Designing a minibinder for a Streptomyces WYL domain-containing protein

The site on this WYL domain-containing protein from Streptomyces posed a mixed chemical problem. Nonpolar side chains lay across a helix and neighbouring strands, with arginines and aspartates close around them, so a binder had to cover a greasy surface while accommodating charges of both signs. All structures and binding effects described here were computed, and none was measured.

Target sequence: MRITSRQTSTRTRTRTLADLIRSMDRRQAVTITYAPAGEEETVRTIEVHDIRTTEDGHIVVIAMCRLRGAERQFRIDDIAAYTLHRKAFAL

Starting binder, 63 residues: QEKLKPLSPDEFMETIKRNVPDLFALLSAGEIEELKGMIENRSISDQLGMPLSVVERLAAAQQ

Here is the predicted structure of the unmutated complex.
């Protein structure tokens, strides 16, 4: 039995974007499971700083990755799961 | 890293509405206004070359 990612992605996409917008406004860190196609899944804790669109038509968050201390792009369509942290991070 | 598309605040909002049409039904009116404010602050940050966090602090101090 297989569950297609497209149906889950549609509902997850909207809620994911809403929750990432909220995390940015509330300065909450987010732990994401990041699963881009053709790559291994990773788990990262990020601090979302901005939301942008790309030249290829993707919606990405611009976020500080705590492990690396550097900003990175994460496609919202590649976020397989996330957990919002309740404590605010300092800027 | 993908190449970011420079969009005006209005173009960004239209792109979001097009790609995630149910988003604005999920957000409250207050959350939508906060999103618009963040998009406007980003535009100011880009134009002036100031970090977004600085622009946000200045905007909060006004109201």
């Amino acid at each position: 039995m297989r569950i297609t990612s497209r149906q889950t992605s549609t509902r997850t996409r909207t809620r994911t974007l809403a929750d990432l917008i909220r995390s940015m406004d509330r300065r909450q860190a987010v732990t994401i499971t990041y699963a881009p196609a053709g790559e291994e899944e990773t788990v990262r804790t990020i601090e979302v700083h901005d939301i942008r669109t790309t030249e290829d038509g993707h919606i990405v968050v611009i976020a500080m990755c705590r492990l690396r201390g550097a900003e990175r792009q994460f496609r919202i369509d590649d976020i397989a799961a996330y957990t919002l942290h309740r404590k605010a991070f300092a800027l | 890293q993908e190449k970011l598309k420079p969009l005006s605040p209005d173009e960004f909002m239209e792109t979001i509405k097009r790609n995630v049409p149910d988003l604005f039904a999920l957000l409250s009116a207050g959350e939508i206004e906060e999103l618009k404010g963040m998009i406007e602050n980003r535009s100011i940050s880009d134009q002036l070359g100031m970090p977004l966090s600085v622009v946000e602090r200045l905007a909060a101090a006004q109201q």

Each mutant was made from, and compared with, the template, meaning the best design up to that point. Mutated residues always belong to the binder, and their contact partners to the target.

The first mutant combined L7Q, L27I and D46N. L7 had grazed target T53, L27 had rested on A18, and D46 had formed a salt bridge with R52. Modelled binding moved sharply downward. No reliable bound structure emerged, so the loss could not be traced to a particular contact or mutation.

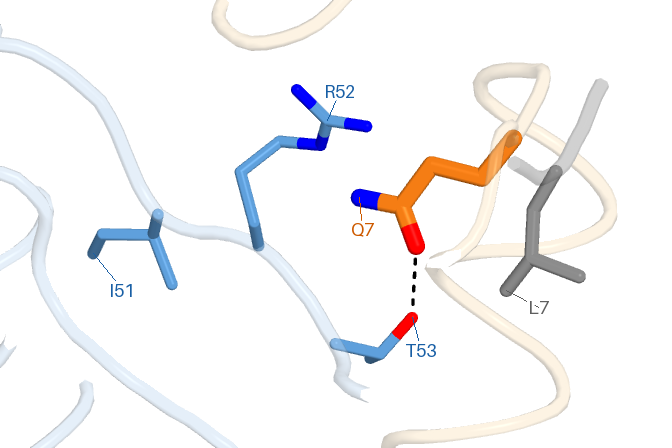
L7Q near target I51, R52 and T53, with the old side chain gray, the new one orange and target residues blue. Each close-up shows one of several predicted models, with close polar atoms joined by dashes; some don't hold up in repeat predictions, and the text doesn't count them.

R42Y replaced an arginine that paired with target D50, hydrogen-bonded to the I51 backbone and lay against R52. Computationally, this mutant bound less well than the template. The tyrosine touched D50 and I62, but the arginine's polar bonds disappeared, as did the bridge from binder D46 to target R52. The lost charge pairing probably outweighed the new packing.

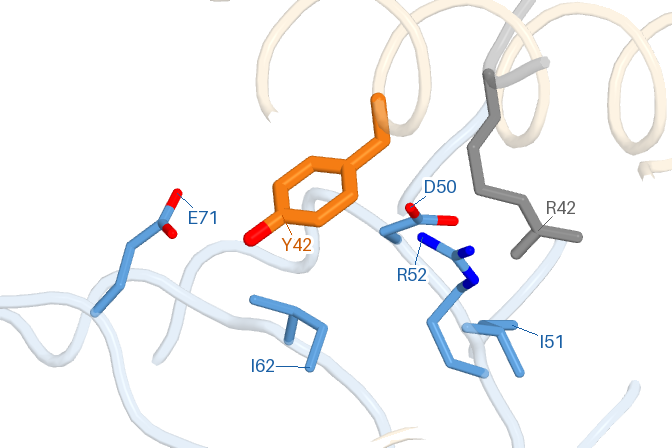
R42Y with target D50, I51, R52, I62 and E71.

L27Y changed only the loop leucine resting on target A18. It was predicted to be highly detrimental to binding. The binder could not be placed with confidence, though a plausible inference is that the ring was too bulky so close to the target helix.

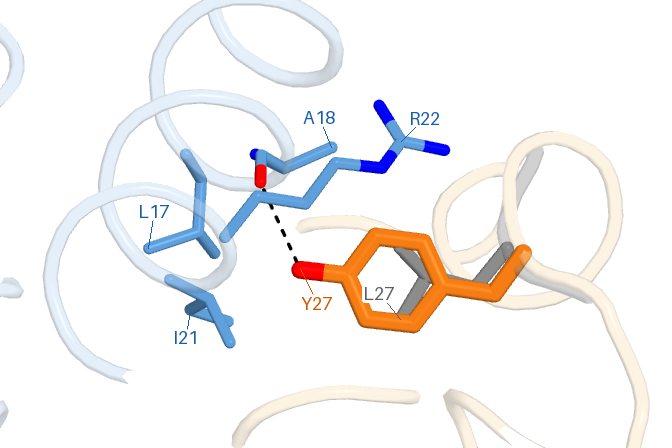
L27Y with target L17, A18, I21 and R22.

E34K, M38R and L52I came together. E34 had sat near the like-charged target D25, M38 had touched M24, and L52 had brushed H49 and D50. The set strengthened predicted binding and became the template. K34 lay against D25, R38 kept the M24 contact and hydrogen-bonded to the H49 backbone, and I52 made no lasting contact. Relief of repulsion and the new bond may both have helped, but neither was isolated.

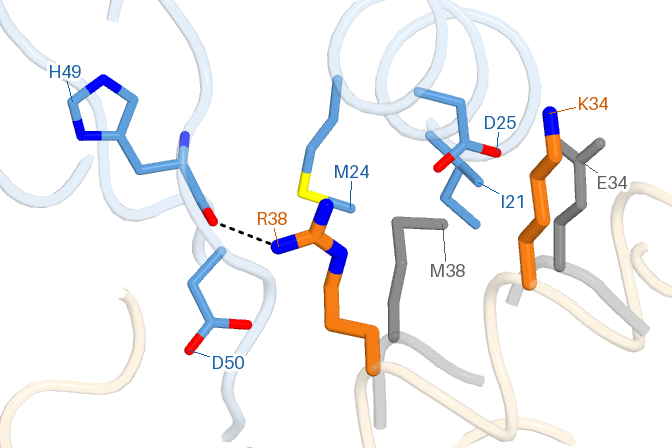
M38R and E34K with target I21, M24, D25, H49 and D50.

The next mutant carried K3N, L23Y and K34R. K3 had held target E55 through packing and a backbone bond, L23 had covered L17, A18 and I21, and K34 had touched D25. Predicted affinity fell steeply. N3 kept only the backbone bond, Y23 additionally reached T14, and R34 paired with D25, while binder E2 lost its hydrogen bonds to target T54 and H58. A loosened binder N-terminus may have contributed, though the responsible mutation was unclear.

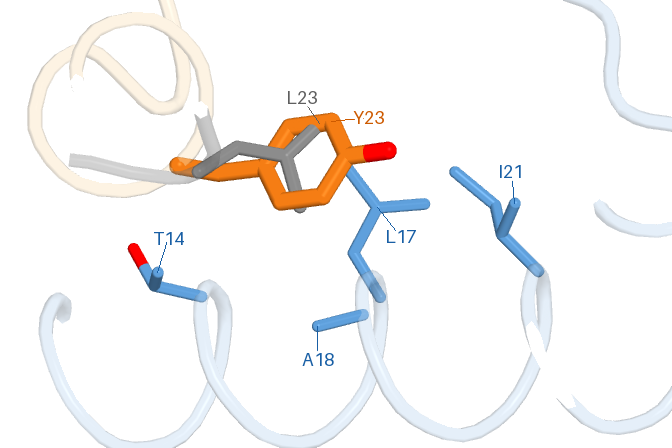
L23Y with target T14, L17, A18 and I21.

K34R was then combined with M13I and L26E. K34 had touched target D25, M13 had no steady partner, and L26 had lain across T14, R15 and A18, its backbone bonded to R22. With these mutations the binder was expected to outbind the template, and all were carried forward. E26 gave up some packing for a salt bridge with R22, R34 bridged to D25, and I13 stayed off the interface. Matching the target helix's charges was the likely benefit, with the credit belonging to the set.

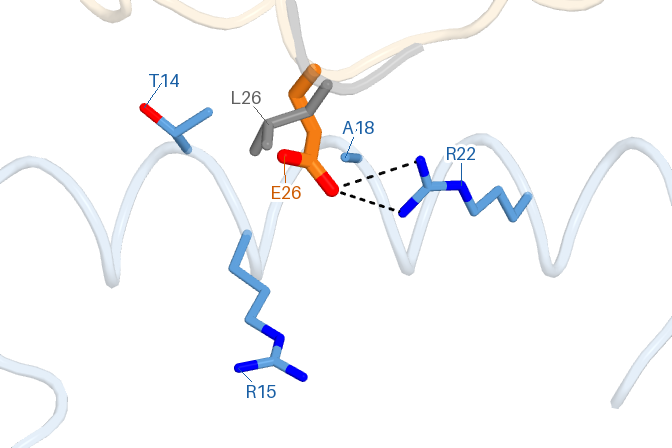
L26E with target T14, R15, A18 and R22.

E2M, E31D and R42T each altered a charged residue. E2 had paired with target R75 and hydrogen-bonded to T54 and H58, E31 had paired with R22, and R42 with D50. In the model, binding moved downward. D31 kept its bridge, but M2 substituted packing on T54, V60, Q73 and R75 for the side-chain bonds, and T42 scarcely reached D50. Either lost salt bridge could have accounted for the decline.

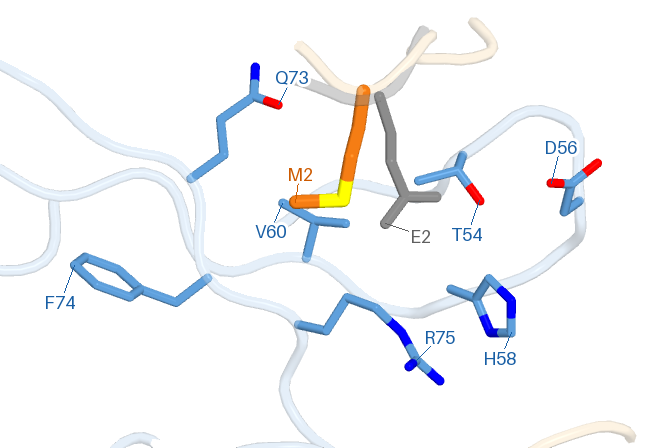
E2M with target T54, H58, V60, Q73 and R75.

Q1S, R34M and R38L followed. Q1 had touched target Q73, R34 had paired with D25, and R38 had contacted M24 and the H49 backbone. Computed binding compared unfavorably with the template's. S1 still touched Q73, M34 spread over I21, M24 and D25, and L38 met M24 and D50. Nonpolar packing seemed a poor exchange for polar bonds beside these aspartates.

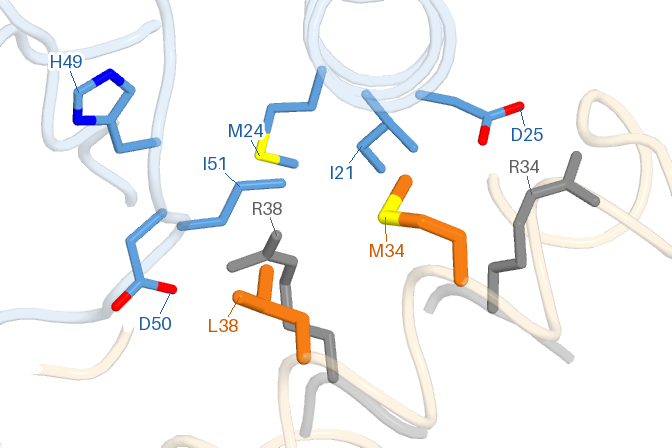
R38L and R34M with target I21, M24, D25, H49 and D50.

A25S, R38Q and R42K changed an alanine with no steady partner, the arginine at target M24 and H49, and the arginine paired with D50. The combination was predicted to be about neutral, and the template stayed. S25 remained unengaged and Q38 only skimmed M24 and D25, but K42 preserved the D50 bridge. This suggested that positive charge mattered more at binder position 42 than arginine itself.

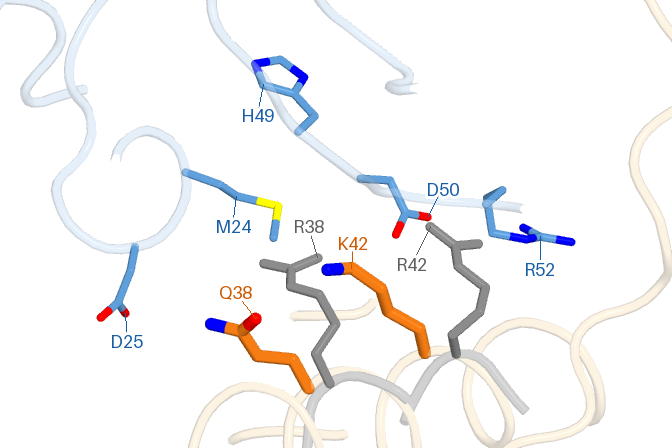
R42K and R38Q with target M24, D25, H49, D50 and R52.

I52L restored the original leucine where isoleucine had made no lasting contact. It left modelled binding essentially unchanged and was not kept. The leucine merely grazed target D50, which implied that the earlier gain accompanying L52I owed more to the mutations at binder positions 34 and 38.

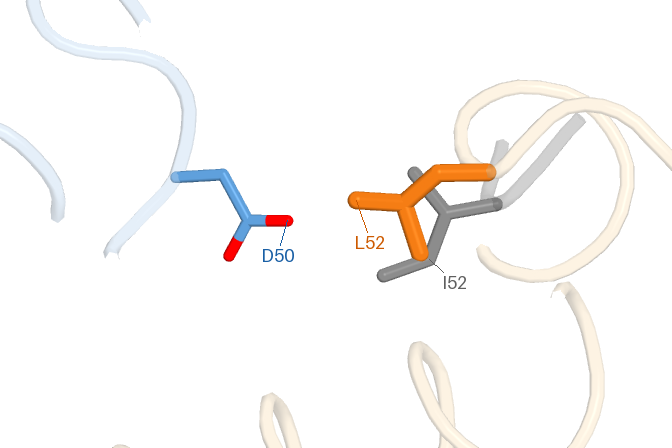
I52L with target D50.

R38H alone replaced the arginine that touched target M24 and bonded to the H49 backbone. Predicted affinity went up, and this mutant became the template. Histidine retained M24 while packing against D50 and hydrogen-bonding to it, and binder E31 regained an earlier salt bridge with target R26. A compact polar ring probably suited a spot lying between a methionine and a carboxylate.

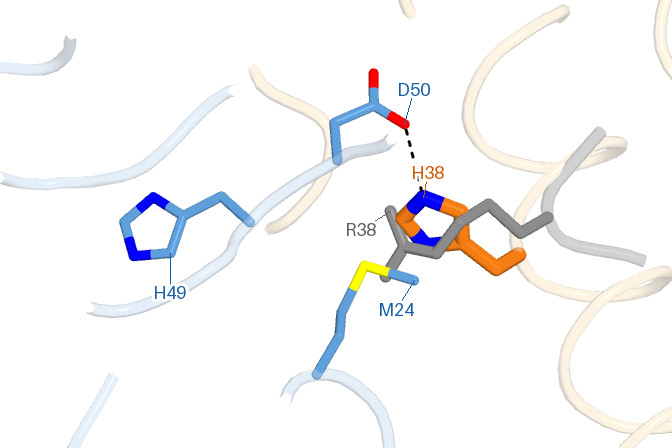
R38H with target M24, H49 and D50.

Another mutant joined K5H, N19Q and L27P. K5 had paired backbone to backbone with target T53 and touched T54 and E55, the N19 backbone had bonded to R13, and L27 had sat on A18. This binder was expected to underperform the template badly. H5 preserved its contacts and Q19 added hydrogen bonds to R13 and G57, but P27 left A18, and binder L23 lost target I21. Proline may have distorted the loop, although its effect was not separated from the others.

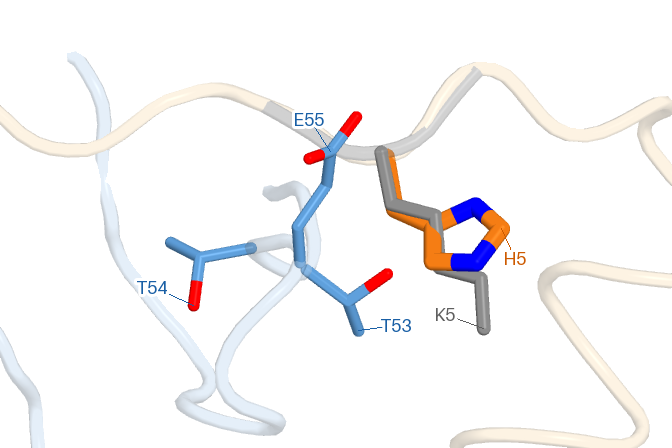
K5H with target T53, T54 and E55.

K5R, F12H and D46Q all faced one target strand, where K5 had run along T53 to E55, F12 had covered I51, R52 and T53, and D46 had paired with R52. Computed binding shifted downward. R5 kept the backbone pairing, H12 bonded to the I51 backbone but packed only against R52, and Q46 hardly reached R52. Reduced nonpolar cover and the missing salt bridge were both plausible causes.

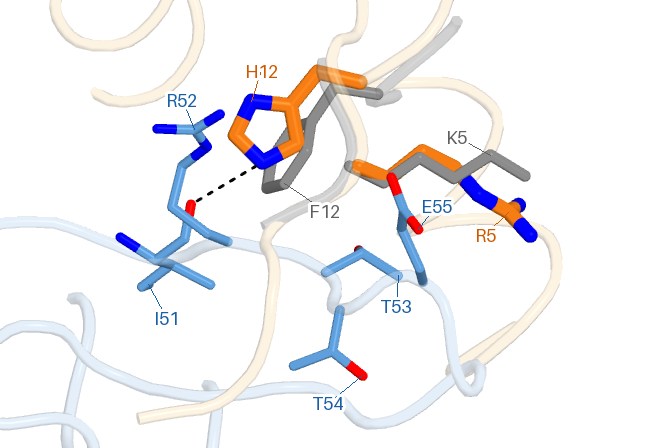
K5R and F12H with target I51, R52, T53, T54 and E55.

R42Y was tried again on the newer template, whose arginine likewise engaged target D50, I51 and R52. Computationally, the mutant bound far less favorably. Tyrosine contacted H49, D50 and I62 and hydrogen-bonded to E71, but the D50 bridge vanished and the binder's N-terminal loop shed some packing. The added contacts apparently could not replace the positive charge.

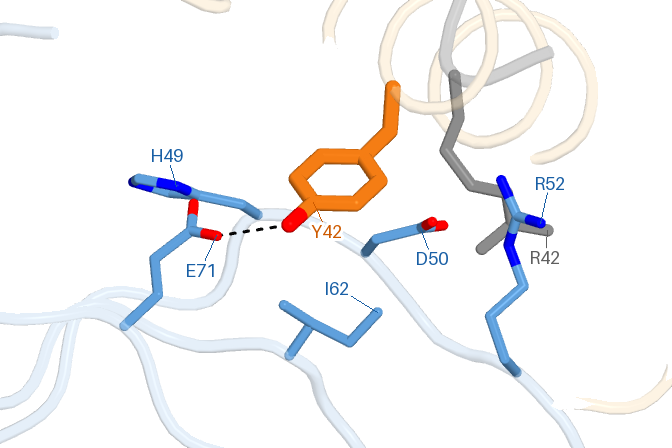
R42Y with target H49, D50, R52, I62 and E71, the old binder laid onto the new pose.

L35Y enlarged a helix residue that had leaned on target I21. Predicted affinity stayed about the same, and leucine was retained. Tyrosine reached M24 as well, while binder E26 lost its bridge to target R22, so gain and loss may have cancelled.

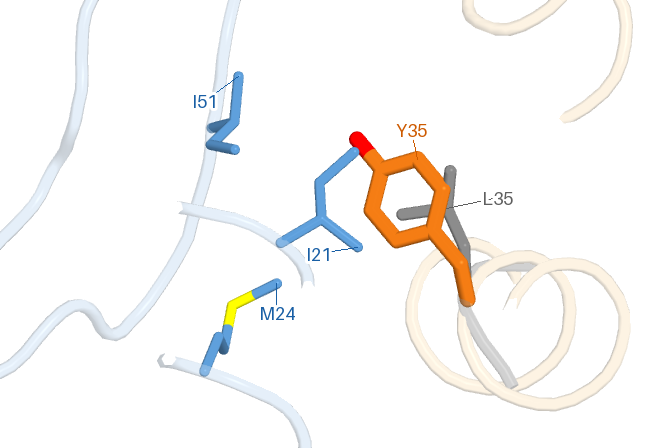
L35Y with target I21, M24 and I51.

R18K altered a residue in the binder's first helix that had no steady partner. The mutant was expected to track the template closely and was not adopted. Lysine also stayed clear of the target and kept the same charge, which presumably explained the indifference.

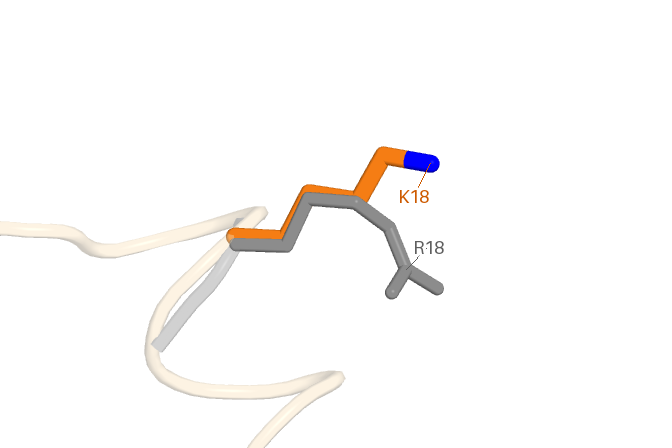
R18K, with no target residue close enough to be drawn.

Q1M, H38N and I52L were made together. Q1 had touched target Q73, H38 had engaged M24 and D50, and I52 had only brushed D50. Modelled binding moved far downward. M1 packed against R72 and Q73, L52 had no stable contact, and N38 merely skimmed D25, while binder E2 lost its hydrogen bond to target T54. Losing the histidine's contacts likely contributed, but a disturbed N-terminus could have too.

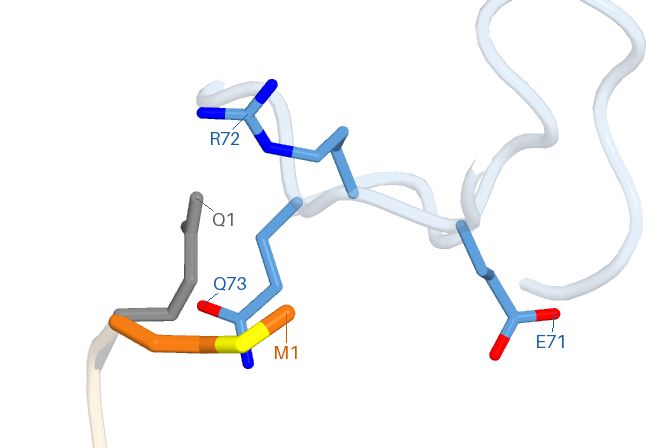
Q1M with target E71, R72 and Q73.

N19Y replaced an asparagine whose backbone bonded to target R13. Computationally, the mutant bound comparably to the template, which was kept. Tyrosine preserved that bond and added packing against T53, G57 and I59. The contacts did not explain why this brought no gain.

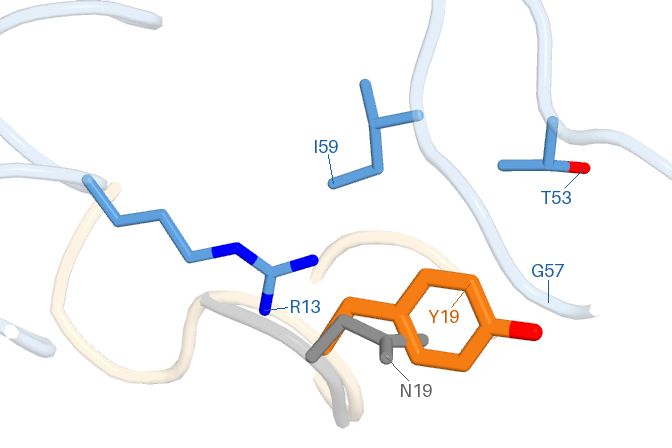
N19Y with target R13, T53, G57 and I59.

The best design overall was the template established by R38H. It differed from the start by M13I, L26E, E34R, M38H and L52I, and was predicted to bind far better, with a confidently modelled interface.

Final binder: QEKLKPLSPDEFIETIKRNVPDLFAELSAGEIERLKGHIENRSISDQLGMPISVVERLAAAQQ

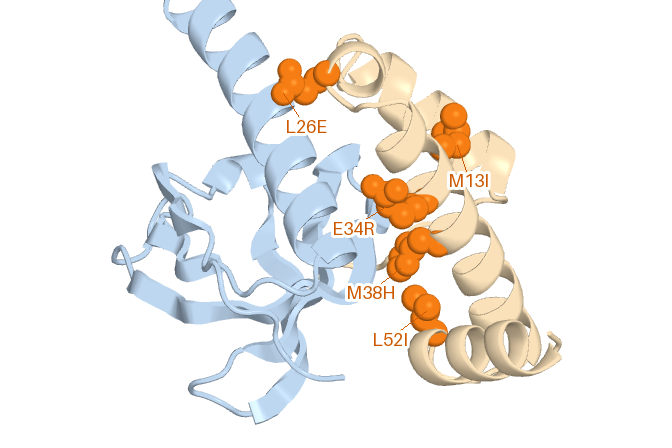
The whole final complex, with the target pale blue, the binder pale orange and the side chains that differ from the start as orange spheres.

The predictions favored a nonpolar centre bordered by matched charges. Binder F12 and I16 covered the target strands, while V20, L23, L27 and L35 covered its helix. The backbones of binder K3 and K5 paired with target E55 and T53. Around these, the favored design placed acids at binder positions 2, 26, 31 and 46, facing target R75, R22, R26 and R52, and positive side chains at 34 and 42, facing target D25 and D50. Histidine at 38, between target M24 and D50, was the only gain isolated by a single mutation.

The predictions disfavored tyrosine at binder positions 27 and 42, and every mutant that replaced L27 fared much worse. Combinations that traded salt bridges for neutral side chains also lost ground, while larger rings at 19 and 35 added contact without predicted benefit. Overall, the models favored keeping leucine at 27 and complementing the target's charges over simply covering more surface.